The target was a DUF952 domain-containing protein from Actinomycetes.

Target sequence: MQIFHLARAADWQAAQASGAYTTSTRTASLAEEGFIHASTAEQLDGTARRFYSDETAPLVVLVLDDAVIEAAGTTVRHEAASDSQSYPHIFGAIDPAWVLDARPARFDGTGALRY

Starting antibody Fv, numbered sequentially along each chain: VH: EVKLHQSGAELVNPGASVKISCKAPGYTDNEHYSEWVKQRPGHGLEWIGEILMYVGAANYNEKFKDKATFTADTSSNTAYMQLSSLTSDDSAVYYCAKDDFDYWGQGTTVTVSS VL: DIELTQSPSSMYASLGERVTITCKASQDLYNALNWFQQKPGKSPKTLIYHASKLFDGVPSRFSGSGSGQDYSLIISSLEFEDMGIYYCLQDNAVPLTFGGGTKLELK

All structures and binding effects were computed, not measured.

The first mutant changed heavy-chain Met53 to Ile and light-chain Asn31 to Gly, and what we got was a decline in predicted binding. Neither original residue had touched the target consistently, and the mutant could not be placed reliably, so the contacts offered no explanation. We stayed with the starting design as the parent.

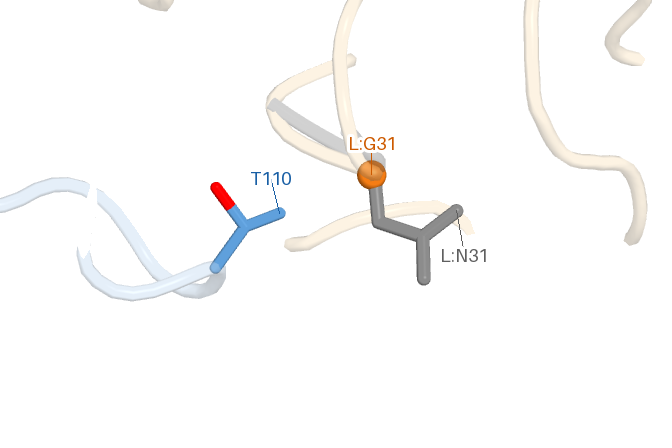
Light-chain Asn31 to Gly, overlaid on the parent's pose near target Thr110, with the old side chain gray, the new one orange and the target blue. Only one of the repeated predictions is pictured each time, with dashes for its possible hydrogen bonds; a bond that most other predictions lack is treated as absent in the text.

Heavy-chain Tyr54 to Phe, with light-chain Ala93 to Lys, was a predicted gain for binding. In CDR-H2, Tyr54 had rested against Ala9 of a target helix and hydrogen-bonded through its backbone to Gln13. Phe kept both interactions and also packed against Gln13, suggesting that the hydroxyl was dispensable. In CDR-L3, Lys93 only grazed target Arg114, as Ala had, but neighboring Val94 now leaned on that arginine. Either substitution could have been responsible, and both went into the new parent.

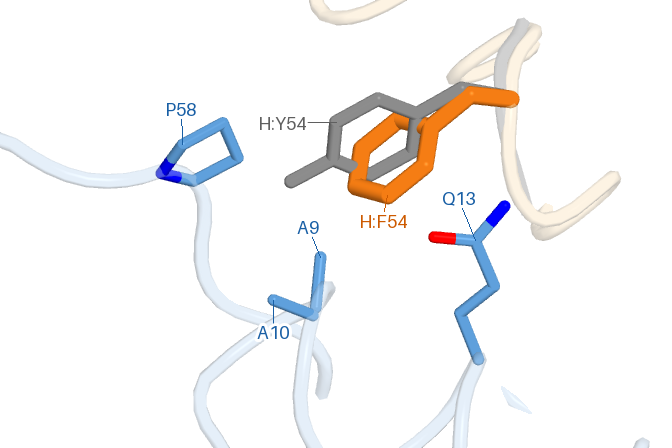
Heavy-chain Tyr54 to Phe, with target Ala9, Ala10, Gln13 and Pro58.

The mutant taking heavy-chain Glu50 to Phe looked like a far worse binder than the parent in the model. Glu50 had formed salt bridges with target Arg106 and Arg114, and without it no convincing pose emerged. The likely problem was a bulky, uncharged ring where those arginines had met a negative charge.

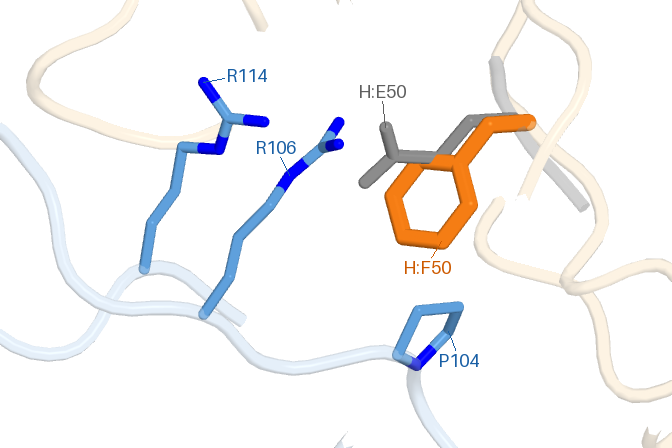
Heavy-chain Glu50 to Phe, overlaid on the parent's pose, with target Pro104, Arg106 and Arg114.

For heavy-chain Ala57 to His together with heavy-chain Asp100 to Ser, the computed outcome was a large loss of engagement. Ala57 had sat against target Ala102 and Pro104, while Asp100, in CDR-H3, had paired with target Arg106. The mutant's pose was uncertain. Removing another acidic partner of Arg106 was a plausible cause, though the histidine could also have contributed.

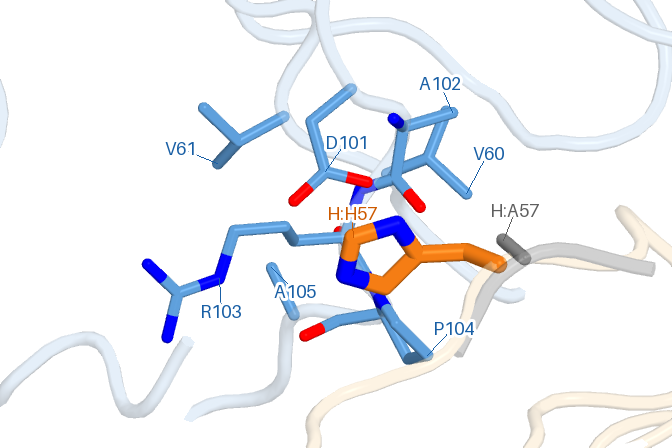
Heavy-chain Ala57 to His, overlaid on the parent's pose, with target residues including Val60, Ala102 and Pro104.

With heavy-chain Glu50 to Leu and heavy-chain Leu52 to Met, predicted binding strength was far below the parent's. Leu52 had lain against target Pro58 and Pro104, but what methionine did there was unclear, because the complex could not be modelled with confidence. Leucine at position 50, like phenylalanine, could form no salt bridge, which pointed again to the missing charge.

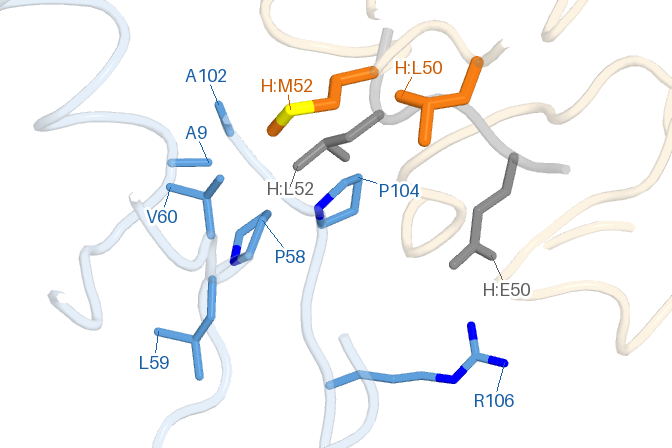
Heavy-chain Leu52 to Met and Glu50 to Leu, with target residues including Pro58, Pro104 and Arg106.

We then introduced heavy-chain Leu52 to Trp and heavy-chain Asp100 to Leu, and got a steep decline in expected binding. Once more there was no dependable pose. Tryptophan may have been too large for leucine's place beside the target prolines, and Leu100 could not replace aspartate's charge pairing with target Arg106. The two effects could not be separated.

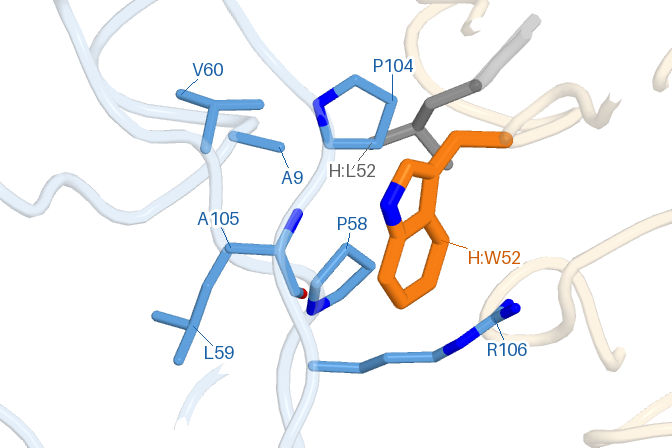
Heavy-chain Leu52 to Trp, with target residues including Pro58, Val60, Pro104 and Arg106.

Heavy-chain Phe54 to Ser, combined with heavy-chain Ala57 to Tyr, was predicted to be roughly binding-neutral. Serine gave up the contacts with target Ala9 and Gln13 and merely brushed Pro58. Tyr57 traded target Ala102 for Trp12, stayed against Pro104 and hydrogen-bonded to Gln16, while heavy-chain Glu35 picked up a salt bridge to target Arg114. Gains may have offset losses, and evidently position 57 could accommodate a large ring in this setting. We kept the parent.

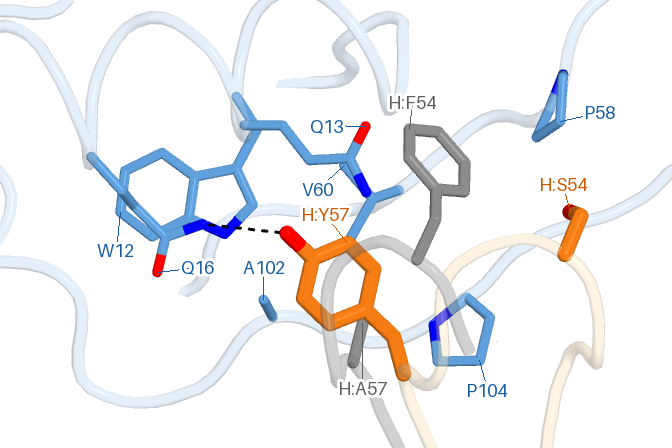
Heavy-chain Ala57 to Tyr and Phe54 to Ser, with target residues including Trp12, Gln13, Gln16, Pro58 and Pro104.

The mutant carrying light-chain Val94 to Leu looked like a far better binder than the parent in the predictions. Valine had packed against target Arg114 alone, whereas the longer leucine reached Tyr115 as well. Extra nonpolar contact, presumably with the arginine's hydrocarbon stem and the tyrosine ring, was the likely benefit. Heavy-chain Phe54 lost its backbone hydrogen bond to target Gln13, which did not prevent the gain. This mutant became the parent.

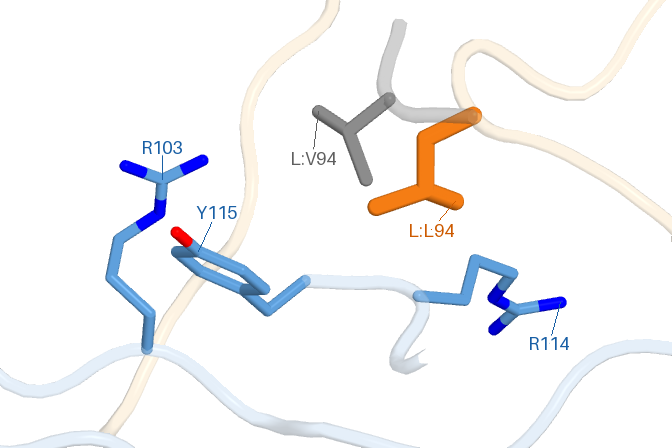
Light-chain Val94 to Leu, with target Arg103, Arg114 and Tyr115.

The predicted outcome of heavy-chain Asn59 to His with light-chain Asn92 to Ser was a large loss. Asn59 had hydrogen-bonded to target Arg103 and to the backbone of Pro104. Histidine kept the backbone bond and packed against Arg103, Pro104 and Tyr115, but lost the bond to Arg103. Meanwhile Ser92 gave up asparagine's hydrogen bond to the backbone of target Gly109 and only skimmed Asp108 and Arg114. Added packing apparently could not replace well-placed polar groups, although we could not say which loss mattered more.

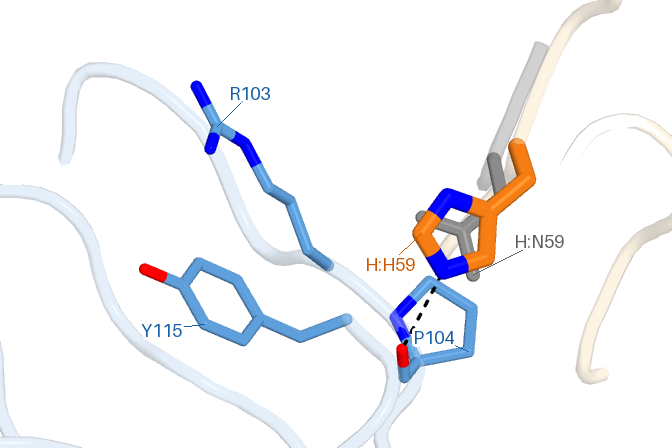
Heavy-chain Asn59 to His, with target Arg103, Pro104 and Tyr115.

For heavy-chain Phe54 to Trp plus heavy-chain Asn59 to Trp, modelled binding strength seemed far lower than the parent's. Phe54 had covered target Ala9 and Gln13, and Asn59 had bonded to the Arg103 and Pro104 stretch. With no trustworthy pose, we could only suspect crowding by the larger rings or the loss of asparagine's hydrogen bonds.

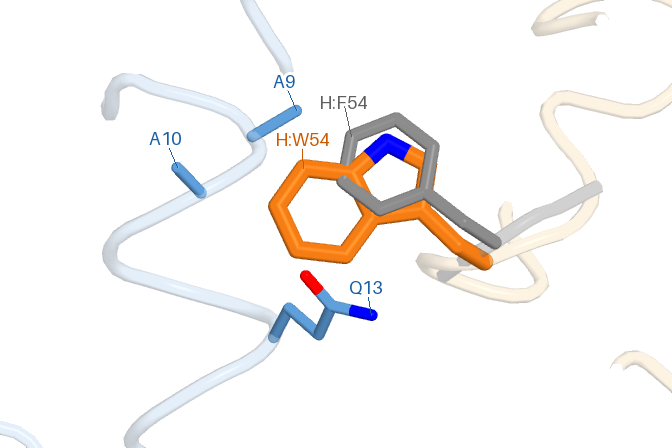
Heavy-chain Phe54 to Trp, overlaid on the parent's pose, with target Ala9, Ala10 and Gln13.

When we introduced heavy-chain Tyr33 to Glu, we got essentially no shift in predicted binding. This CDR-H1 tyrosine had packed against target Pro104 and Arg106. Glutamate held on to Pro104 and formed a salt bridge with Arg106, and heavy-chain Ala57 gained contact with target Arg103. Since heavy-chain Glu35, Glu50 and Asp100 already served Arg106, another acid perhaps only made up for the lost ring. Tyr33 stayed.

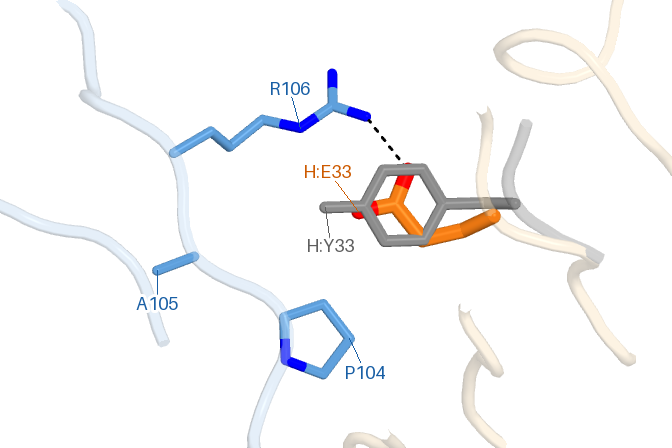
Heavy-chain Tyr33 to Glu, with target Pro104, Ala105 and Arg106.

Heavy-chain Glu31 to Arg, alongside heavy-chain Val55 to Ile, was a loss for computed binding. Arg31 packed against target Pro58, which glutamate had hardly reached. Ile55 kept valine's contacts with target Ala9, Trp12 and Gln13 and added Val60, but its backbone no longer bonded to Gln16. The backbone hydrogen bond between heavy-chain Ala58 and target Ala102 also disappeared. A small displacement of CDR-H2 may have cost more than the new packing returned.

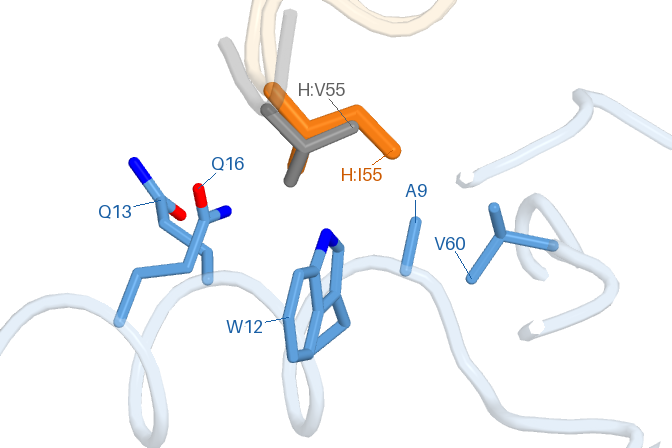
Heavy-chain Val55 to Ile, with target Ala9, Trp12, Gln13, Gln16 and Val60.

The mutant with heavy-chain Ala57 to Gly and light-chain Leu94 to Tyr looked, by prediction, like a much worse binder than the parent. Without alanine's methyl group, position 57 all but lost touch with target Ala102 and Pro104, and the neighboring Ala58 lost its backbone bond. Tyr94 still contacted target Arg114 and Tyr115, though heavy-chain Glu50 no longer paired with Arg114. A looser CDR-H2, a poorly fitting ring, or both could have been at work.

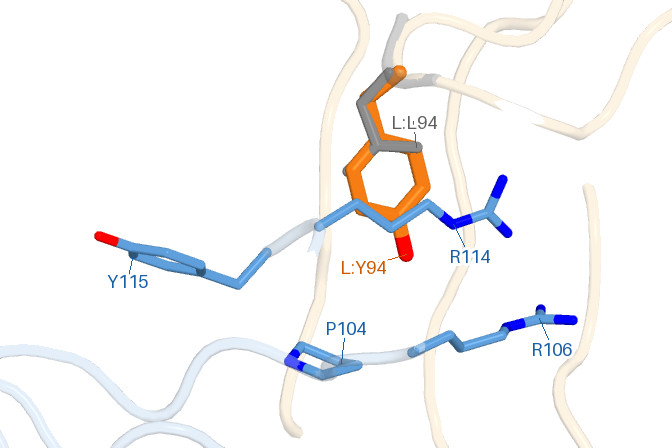
Light-chain Leu94 to Tyr, with target Pro104, Arg106, Arg114 and Tyr115.

The modelled outcome of light-chain Asn92 to Tyr, on its own, was a large loss of engagement. The ring lay against target Asp108 and Thr110, but the hydrogen bond to the Gly109 backbone was gone, as it had been with serine. Also lost were a salt bridge that light-chain Lys93 made to target Asp108 in the parent, and the backbone bond from heavy-chain Ala58 to target Ala102. This target loop seemed to favor a compact side chain that could reach its backbone.

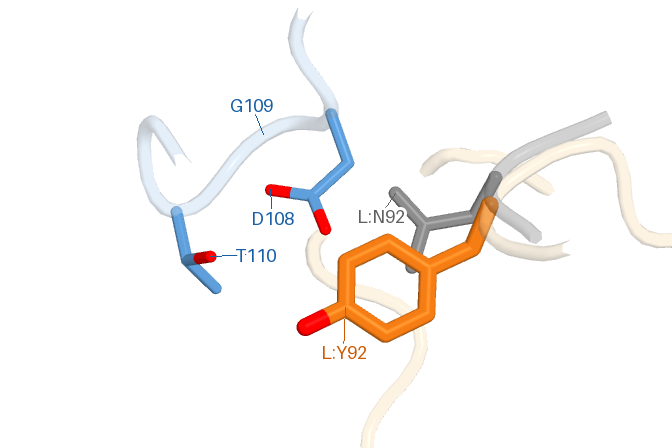
Light-chain Asn92 to Tyr, with target Asp108, Gly109 and Thr110.

With light-chain Leu94 to Gly, expected binding strength fell far below the parent's. Glycine lost target Tyr115 and scarcely met Arg114, and heavy-chain Glu50 again let go of that arginine. Taken with valine and tyrosine, this suggested that leucine had a particularly suitable size and shape here. Heavy-chain Phe54 regained its backbone bond to target Gln13, as in several other losing mutants, so that bond was a poor guide to the outcome.

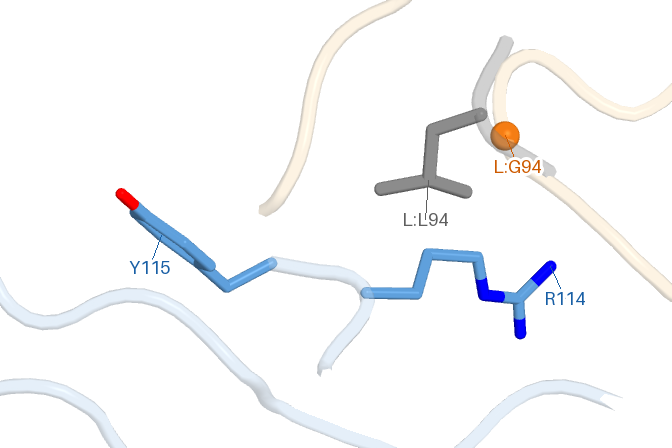
Light-chain Leu94 to Gly, with target Arg114 and Tyr115.

We introduced heavy-chain Val55 to Tyr and heavy-chain Asp100 to Gly, and got a sharp decline in predicted binding. Tyr55 remained on the target helix, trading packing against Trp12 for Ala10 and making backbone hydrogen bonds to Trp12 and Gln16, but heavy-chain Phe54 came off target Ala9. Gly100 had no stable contact in place of the salt bridge to target Arg106. Every mutant lacking Asp100 had fared badly, which implicated that charge, although each carried a second substitution.

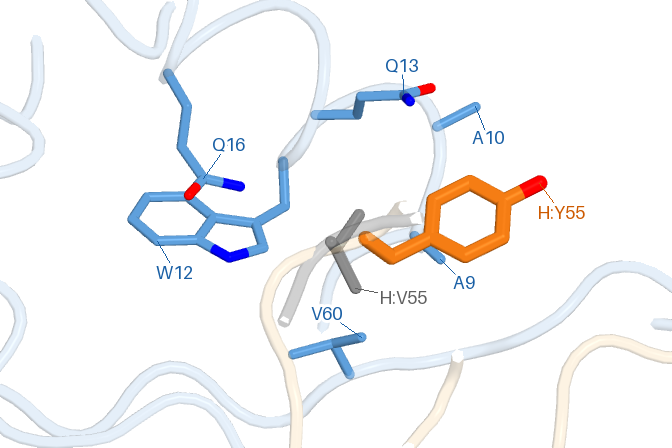
Heavy-chain Val55 to Tyr, with target residues including Ala9, Ala10, Trp12, Gln13 and Gln16.

Light-chain Asn92 to Asp, with light-chain Leu96 to Pro, was a gain for predicted binding. Aspartate, close to asparagine in shape, kept the hydrogen bond to the target's Gly109 backbone and added one from its own backbone to Arg114. It also packed against target Asp108, a normally unfavorable meeting of like charges that light-chain Lys93 may have eased. Pro96 made no lasting contact, where leucine had only glanced off target Arg114. That arginine exchanged its salt bridge with heavy-chain Glu50 for one with light-chain Asp91. Proline may have helped shape CDR-L3, but neither substitution was tested alone, and both were kept.

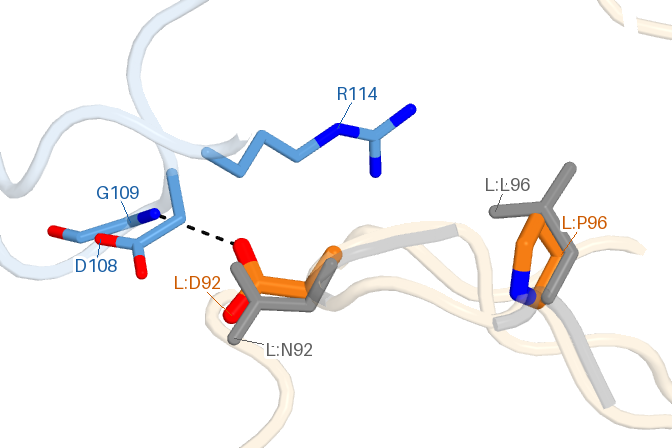
Light-chain Asn92 to Asp and Leu96 to Pro, with target Asp108, Gly109 and Arg114.

That mutant was the best design overall, with a confidently modelled interface and far better predicted binding than the start. It carried heavy-chain Tyr54 to Phe and light-chain Asn92 to Asp, Ala93 to Lys, Val94 to Leu and Leu96 to Pro.

Final sequence: VH: EVKLHQSGAELVNPGASVKISCKAPGYTDNEHYSEWVKQRPGHGLEWIGEILMFVGAANYNEKFKDKATFTADTSSNTAYMQLSSLTSDDSAVYYCAKDDFDYWGQGTTVTVSS VL: DIELTQSPSSMYASLGERVTITCKASQDLYNALNWFQQKPGKSPKTLIYHASKLFDGVPSRFSGSGSGQDYSLIISSLEFEDMGIYYCLQDDKLPPTFGGGTKLELK

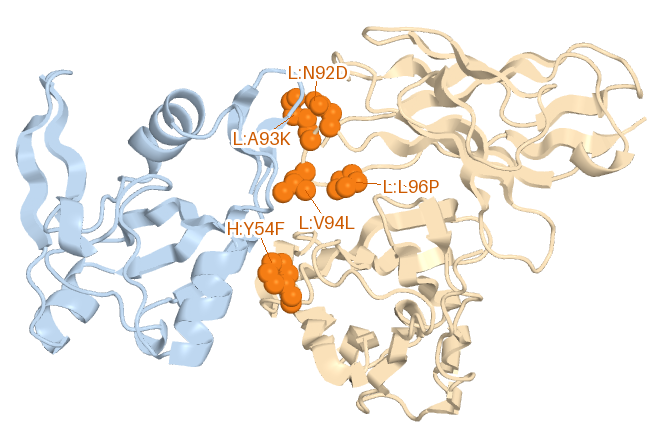
The whole final complex, with the target pale blue, the binder pale orange and the side chains that differ from the start as orange spheres.

So what did this target want? The predictions favored acids around its Arg106, supplied by heavy-chain Glu35, Glu50 and Asp100, with either Tyr or Glu at heavy-chain 33. Along the target's Ala102 to Pro104 stretch, they favored keeping heavy-chain Leu52 and Ala57 for packing and Asn59 for hydrogen bonds. Heavy-chain Phe54 and Val55 gave the target helix a nonpolar cover, though Ser54 was tolerated alongside Tyr57.

On the light chain, the clearest preference was for leucine at 94, against target Arg114 and Tyr115. Position 92 did best with Asp or Asn bonding to the target's Gly109 backbone, flanked by Asp91 pairing with target Arg114 and Lys93 with target Asp108. The predictions argued against removing the acids at heavy-chain 50 and 100, stripping the side chain from light-chain 94, or trading well-placed hydrogen bonds for bulk.